The target is a DNA-binding MarR family transcriptional regulator from Gammaproteobacteria.

Target sequence: MEKRLFFLLNMSQHRLYKHVDQRSEKDLGVTIKQLAALYLLAKNEGCQLKAMCDGLGLNNSAVTGLTQRLEKNALIRREACSIDRRASQLYLTEKGQSKIEAAAPLLQEMNEAIQGEFSDEEITIVTRFLNHLMERF

Starting nanobody, numbered sequentially along the chain: QVQLVESGGGLVQAGGSLRLSCGASGTIFKPFLMGWYRQASGKQRELVASIRLSGTTYYADSVKGRFTISRDNAKNTVYLQMNSLKPEDTAVYYCKAISVEFLVAEEYWGQGTQVTVSS

Here is the predicted structure of the unmutated complex.
């Protein structure tokens, strides 16, 4: 049984991420990164690229490519910032909103599946540990 | 668990007005999207109006100009002002909310409130 926590966290996240990405592409036609970007924008409509970079933990080049693909698929739109014409503000389209709605049951199903055979009491301990990590680092 | 609670339904004459409201019970967070659906007897549930956290609204063609959706983000409450009501607006009206976080989404439905428009 593996006991090294850094290894367990990293590899379990990688496996779960890959699984959800495959389901998202199959069922919704979007990658998990695209879906994460849509969810971040849903909470921050009108934001500029920098907010997307910060929130996704991605560099400018990666976010530029990601948002261009979302725009090409008509999931987001851009408007020139009225204060700084060189900057663009990002918004969801109605199609982008519909994608977020369609993703909700998939993401809920995946989150519930993580518990598996574990009891609610056992999961409470796990969630306390994970929240502690999020606060500490 | 968060529950949505609708209010404001009832019986009204054609041409009248009603105001629906929907709030969350329990732990409150700012849903990305709140909206109203309706289901007439023997028909499929249909979207009537929705409103994003940003304030962006959508209206079904059948209600444009007569219905107004609004939200109070501080109370996580959504309202539907229904004016110039017609008998075809008769339905059970359901509140819906979608809350999102990084790769986590939750969908909530209310139990519905009856709206009846007499001719």
């Amino acid at each position: 049984m593996e006991k090294r926590l850094f290894f367990l966290l990293n590899m379990s996240q990688h496996r779960l991420y890959k699984h959800v990405d495959q389901r998202s592409e199959k069922d919704l036609g979007v990658t998990i990164k695209q879906l994460a970007a849509l969810y971040l924008l849903a909470k921050n409509e009108g934001c500029q690229l920098k907010a997307m970079c910060d929130g996704l933990g991605l560099n400018n080049s990666a976010v530029t490519g990601l948002t261009q693909r979302l725009e090409k698929n008509a999931l987001i739109r851009r408007e020139a910032c009225s204060i700084d014409r060189r900057a663009s503000q990002l918004y969801l389209t109605e199609k982008g909103q519909s994608k977020i709605e369609a993703a909700a049951p998939l993401l809920q199903e995946m989150n519930e599946a993580i518990q598996g055979e574990f009891s609610d009491e056992e999961i409470t301990i796990v969630t306390r540990f994970l929240n502690h990590l999020m606060e500490r680092f | 668990q968060v529950q949505l609670v609708e209010s404001g339904g009832g019986l009204v004459q054609a041409g009248g007005s009603l105001r629906l409201s929907c709030g969350a019970s329990g732990t409150i967070f700012k849903p990305f999207l709140m909206g109203w659906y309706r289901q007439a007897s023997g028909k499929q549930r249909e979207l009537v109006a929705s409103i994003r956290l940003s304030g962006t609204t959508y209206y079904a063609d059948s209600v444009k100009g007569r219905f107004t959706i609004s939200r109070d983000n501080a109370k996580n409450t959504v309202y539907l002002q229904m004016n110039s009501l017609k008998p075809e607006d008769t339905a059970v009206y359901y509140c819906k909310a979608i809350s999102v976080e990084f790769l986590v989404a939750e969908e909530y439905w209310g139990q519905g409130t009856q709206v009846t428009v007499s001719s």

All structures and binding effects here are model predictions, and experiments might show something different.

What happens with R52->S? In CDR2 of the binder, R52 forms a salt bridge with target E45, lies against L92 and Q97, and hydrogen bonds to Q97 and the backbone of L92 and T93.

Prediction: The edit is expected to reduce affinity sharply, and the variant has no reliable placement on the target. Serine has neither the reach nor the charge of arginine, so the likely cause is the loss of a polar anchor. The starting design remains the current lead.

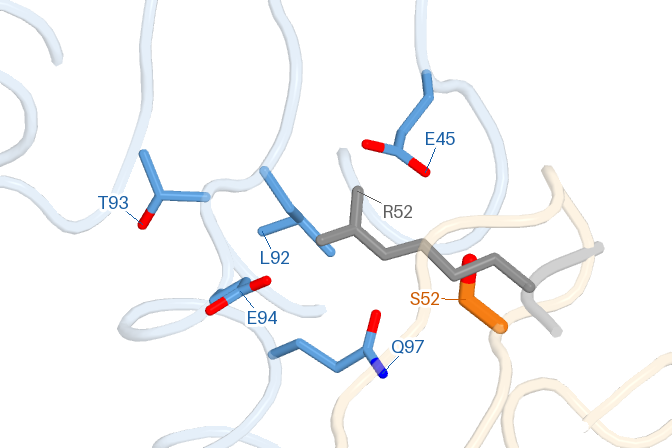
R52->S near target E45, L92, T93 and Q97, with the old side chain gray, the new one orange and target residues blue. Here and below, any dashes link polar atoms that lie close in one sampled model; a bond that most other predictions lack is treated as absent in the text.

What about I98->L, in CDR3, where the isoleucine rests against target E101?

Prediction: This is predicted to boost binding, and the variant becomes the current lead. Leucine still rests against E101, and binder L103 gains contact with target L35. Moving the side chain's branch away from the backbone may let the loop settle more closely.

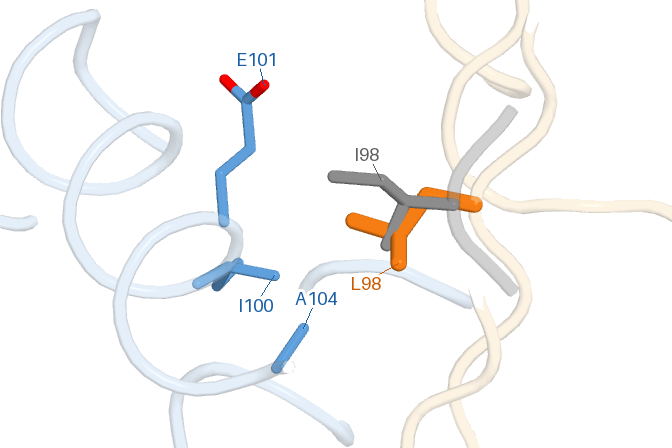
I98->L beside target I100, E101 and A104.

The binder has its own E101, in CDR3, which forms a salt bridge with target K43. How does E101->D fare?

Prediction: The shorter acid is expected to enhance affinity, and it joins L98 in the current lead. The salt bridge persists. Aspartate may give up less flexibility on pairing with lysine, though the contacts alone do not explain the gain.

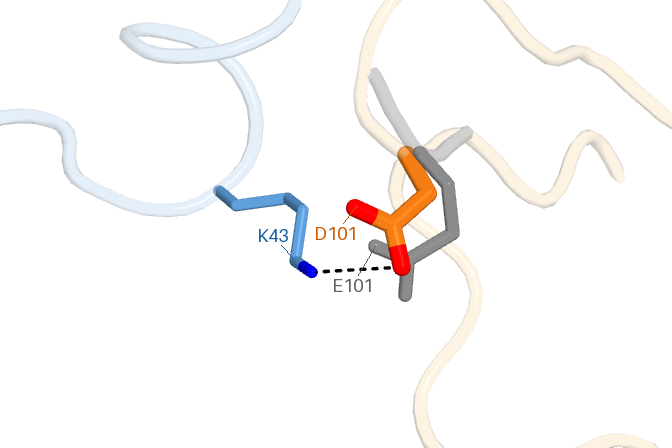
Binder E101->D beside target K43.

In CDR1, binder F32 nestles among target A42, L92, Q97 and I100. What does F32->H do there?

Prediction: Histidine is predicted to diminish binding greatly. It stays against A42 and Q97, hydrogen bonding to Q97 and the A42 backbone, but loses L92 and I100. The new bonds apparently cannot make up for the lost hydrophobic contact.

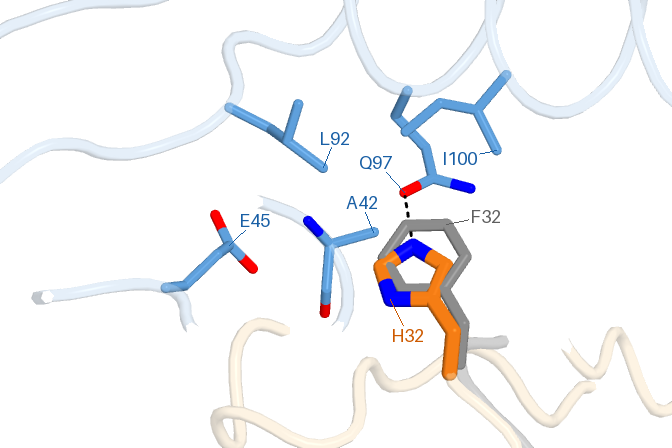
F32->H among target A42, L92, Q97 and I100.

Binder L103, in CDR3, sits against target I32, L35 and A36. What follows from L103->K?

Prediction: Expect a steep reduction in affinity. Lysine leaves that patch and only grazes target N111. These nonpolar residues offer no partner for a charge, which probably favors keeping the lysine out in water.

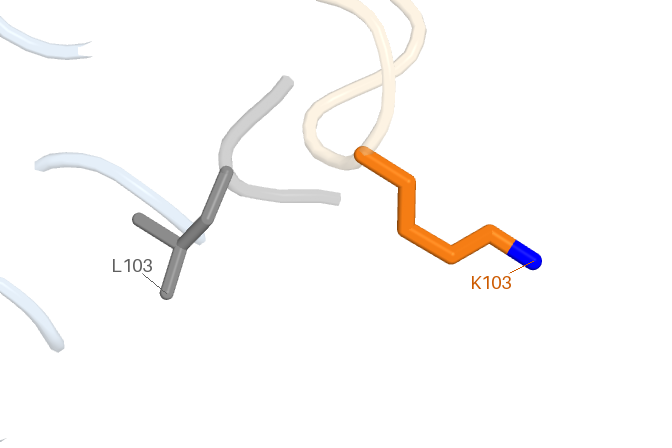
L103->K, with the old binder laid onto the new pose.

And what of L103->D, at the same spot against target I32, L35 and A36?

Prediction: Aspartate is predicted to diminish binding, though less severely than lysine. It merely brushes target Y39 and L107, and binder V100 loses contact with target K43. Since both signs of charge give up the patch, the likely problem is the loss of a hydrophobic side chain.

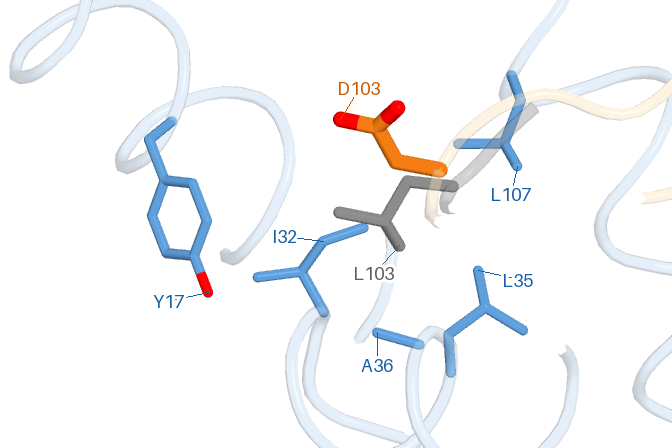
L103->D near target I32, L35, A36 and L107.

What does R52->G do, removing the binder side chain that engages target E45, L92, T93 and Q97?

Prediction: The edit is expected to reduce affinity. Glycine keeps only a faint contact with Q97, and binder V100 loses target K43. Elsewhere, binder Y37 hydrogen bonds to target E101, while binder T56 meets target E94 and bonds to Q97 through its backbone. These contacts may cushion the loss, but neither small residue tried here replaces arginine.

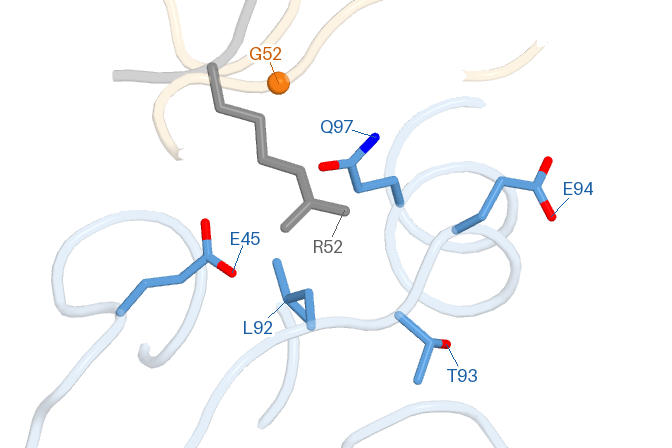
R52->G near target E45, L92, T93 and Q97.

What if D101->S and L103->Q come together? Binder D101 pairs with target K43, and L103 covers target I32, L35 and A36.

Prediction: Together they are predicted to diminish binding substantially. Serine loses the salt bridge and only skims target Y39 and K43. Glutamine keeps I32 and A36 but loses L35. Both the missing charge pair and the more polar side chain could contribute, and this variant cannot separate them.

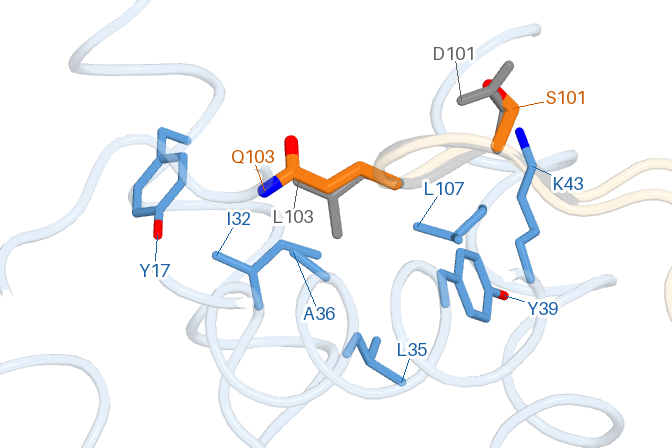
D101->S and L103->Q near target I32, L35, A36, Y39 and K43.

How about T56->V with F102->Y? Binder T56, in CDR2, has no lasting contact with the target, while F102, in CDR3, leans on target A36.

Prediction: The pair is expected to enhance affinity, and both edits enter the current lead. V56 likewise makes no lasting contact, and Y102 still leans on A36. Tyrosine preserves the ring and adds a hydroxyl that can face water, but the contacts reveal neither why the variant gains nor which edit is responsible.

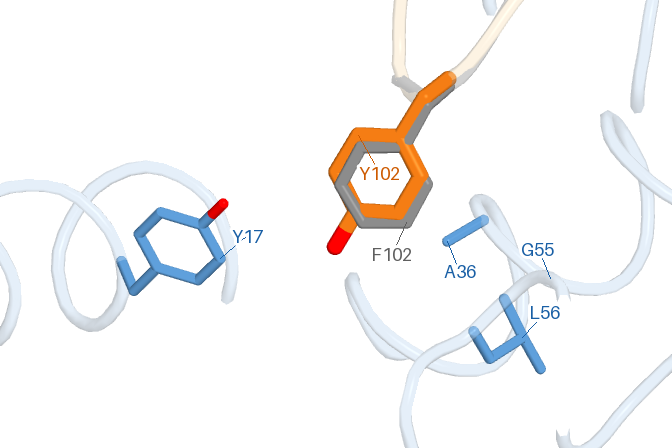
F102->Y near target Y17, A36, G55 and L56.

What does F32->H do in this updated lead, where the binder's phenylalanine still contacts target A42, L92, Q97 and I100?

Prediction: Once again it is predicted to diminish binding greatly. Histidine makes the same hydrogen bonds and again loses L92 and I100, and a salt bridge gained between binder K96 and target E101 does not rescue it. The repeat strengthens the inference that this site prefers a nonpolar ring.

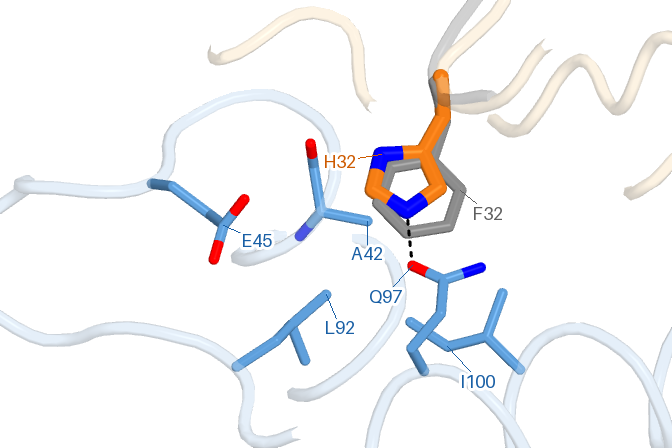
F32->H in the updated lead, among target A42, L92, Q97 and I100.

Binder V100, in CDR3, lies against target Y39 and K43. What comes of V100->T?

Prediction: Affinity is expected to be reduced. Threonine keeps Y39 but loses K43 in this variant. It has nearly the shape of valine, with a hydroxyl in place of a methyl, so the cost probably comes from putting a polar group where nonpolar contact serves better.

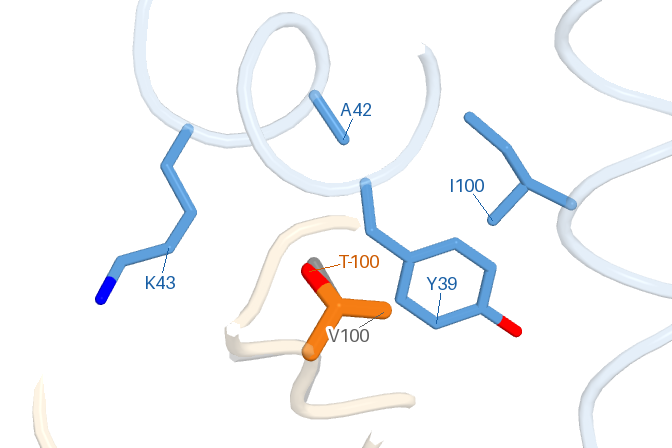
V100->T near target Y39, A42 and K43.

What happens when F32->Y, L33->I and L98->T are combined? Binder F32 fills the site formed by target A42, L92, Q97 and I100, its CDR1 neighbor L33 touches target Q97 and E101, and L98 also touches E101.

Prediction: The combination is predicted to diminish binding by a wide margin. Y32 makes no lasting target contact, I33 keeps only Q97, and T98 stays against E101 and adds a hydrogen bond to it. Binder Y58 reaches target E94, but R52 loses its bond to the T93 backbone. Tyrosine's hydroxyl may not fit where phenylalanine did, although no edit here is tested alone.

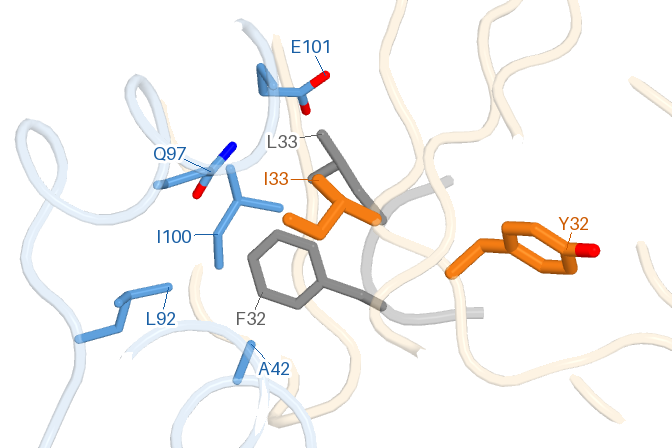
F32->Y and L33->I near target A42, L92, Q97, I100 and E101.

In CDR3, binder A105 sits against target Y39 and A104, and its backbone hydrogen bonds to target Q108. What is the effect of A105->H?

Prediction: A large reduction in affinity is expected. Histidine touches Y39, E101 and A104 and hydrogen bonds to Y39, but the Q108 bond disappears. Binder L98 also loses target E101, and V100 loses K43. The ring probably needs more room than this spot offers and displaces the surrounding loop.

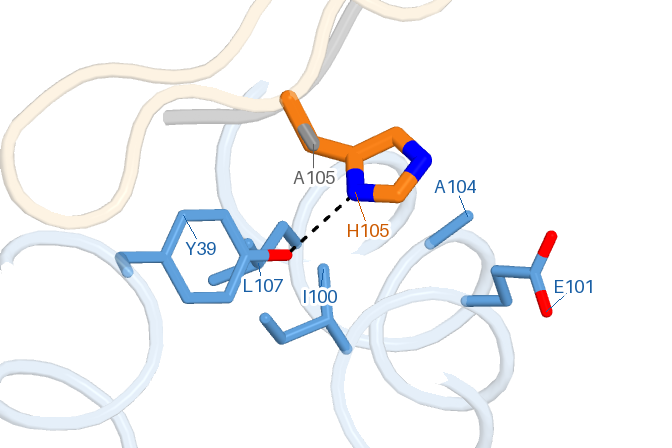
A105->H near target Y39, E101 and A104.

How do L33->S, S50->L and S54->Y fare together? Binder L33 contacts target Q97 and E101. In CDR2, S50 just brushes Q97, and S54 rests against target E45 and hydrogen bonds to it.

Prediction: This variant is predicted to diminish binding markedly. S33 hydrogen bonds to E101 and L50 lies against it, while Y54 loses E45. Binder Y58, K96 and E107 gain contacts with target E94, E101 and A104, respectively. However, R52 loses its bonds to the L92 and T93 backbone, and V100 loses K43. Disturbing the arginine anchor may outweigh the additions, but the blame cannot be assigned to one edit.

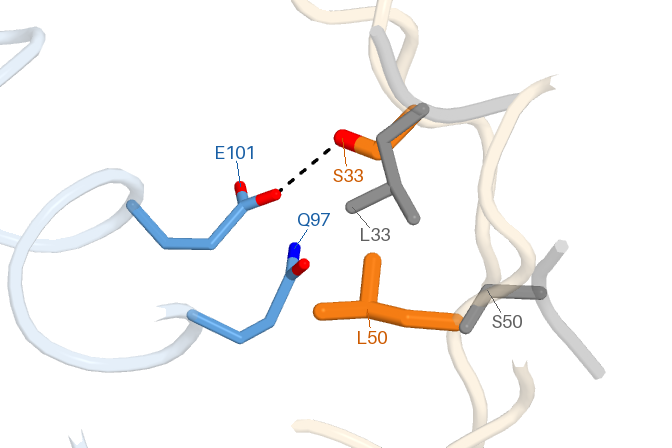
L33->S and S50->L near target Q97 and E101.

What about V100->T alongside L103->R? Binder V100 touches target Y39 and K43. In the current lead, L103 contacts target I32, L35, A36 and L107, and its backbone hydrogen bonds to N111.

Prediction: The two edits are expected to reduce affinity sharply. T100 keeps both neighbors this time, but R103 retains only the backbone bond, and binder Y102 loses target A36. V100->T alone carried a smaller predicted cost, so arginine probably adds to it, in keeping with the other charged residues tried at 103.

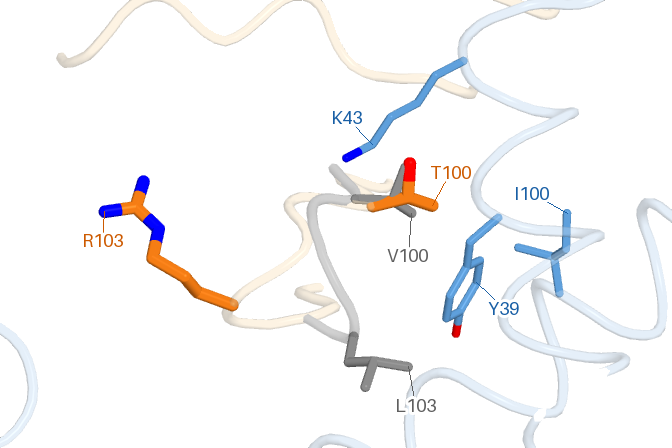
V100->T and L103->R, with the old binder laid onto the new pose and target Y39, K43 and I100 drawn.

What results from F29->E, S99->F and E107->Y? Binder F29 in CDR1 and S99 in CDR3 have no lasting target contacts, and E107 in CDR3 only grazes target Q108.

Prediction: The trio is predicted to boost binding and becomes the current lead. E29 and F99 make no lasting contacts either, while Y107 settles against target A104. An aromatic ring on that small nonpolar side chain is a plausible source of the gain, though the other edits could act through loop shape or overall charge.

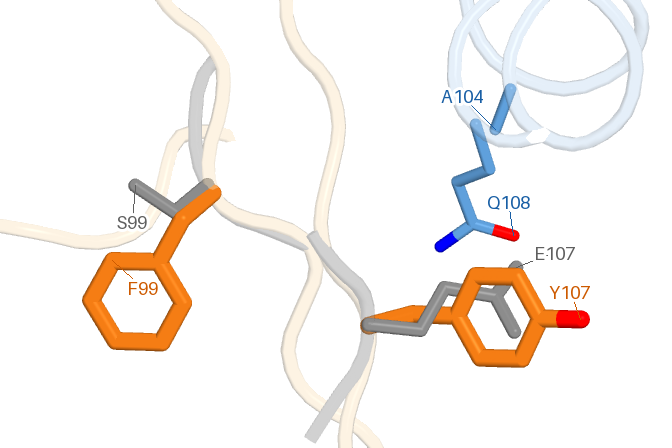
S99->F and E107->Y, with target A104 and Q108.

This variant is the best overall. It carries F29->E, T56->V, I98->L, S99->F, E101->D, F102->Y and E107->Y, has a confidently modelled interface, and is expected to enhance affinity greatly over the starting design.

Final sequence: QVQLVESGGGLVQAGGSLRLSCGASGTIEKPFLMGWYRQASGKQRELVASIRLSGVTYYADSVKGRFTISRDNAKNTVYLQMNSLKPEDTAVYYCKALFVDYLVAEYYWGQGTQVTVSS

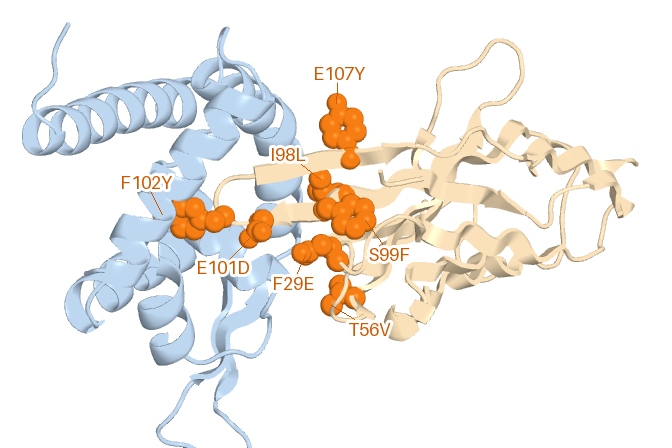
The final complex, with the target pale blue, the binder pale orange and the side chains that differ from the start as orange spheres.

So what does this target want from a binder? The predictions favor phenylalanine at binder position 32, against target A42, L92, Q97 and I100, and leucine at 103, against target I32, L35, A36 and L107. They favor arginine at 52, pairing with target E45 and bonding to Q97 and the L92 and T93 backbone, and a short acid at 101 for target K43. Around these anchors, they favor leucine at 98, valine at 100 and a small alanine at 105. Keeping L33 and S54 and placing tyrosines at 102 and 107 also fits the predictions, though these positions were only varied alongside other edits.

The predictions argue against charge at 103, polar substitutes at 32 and 100, small residues at 52 and bulk at 105. A new hydrogen bond is a poor trade in these models when it costs hydrophobic contact or unsettles the neighboring anchors.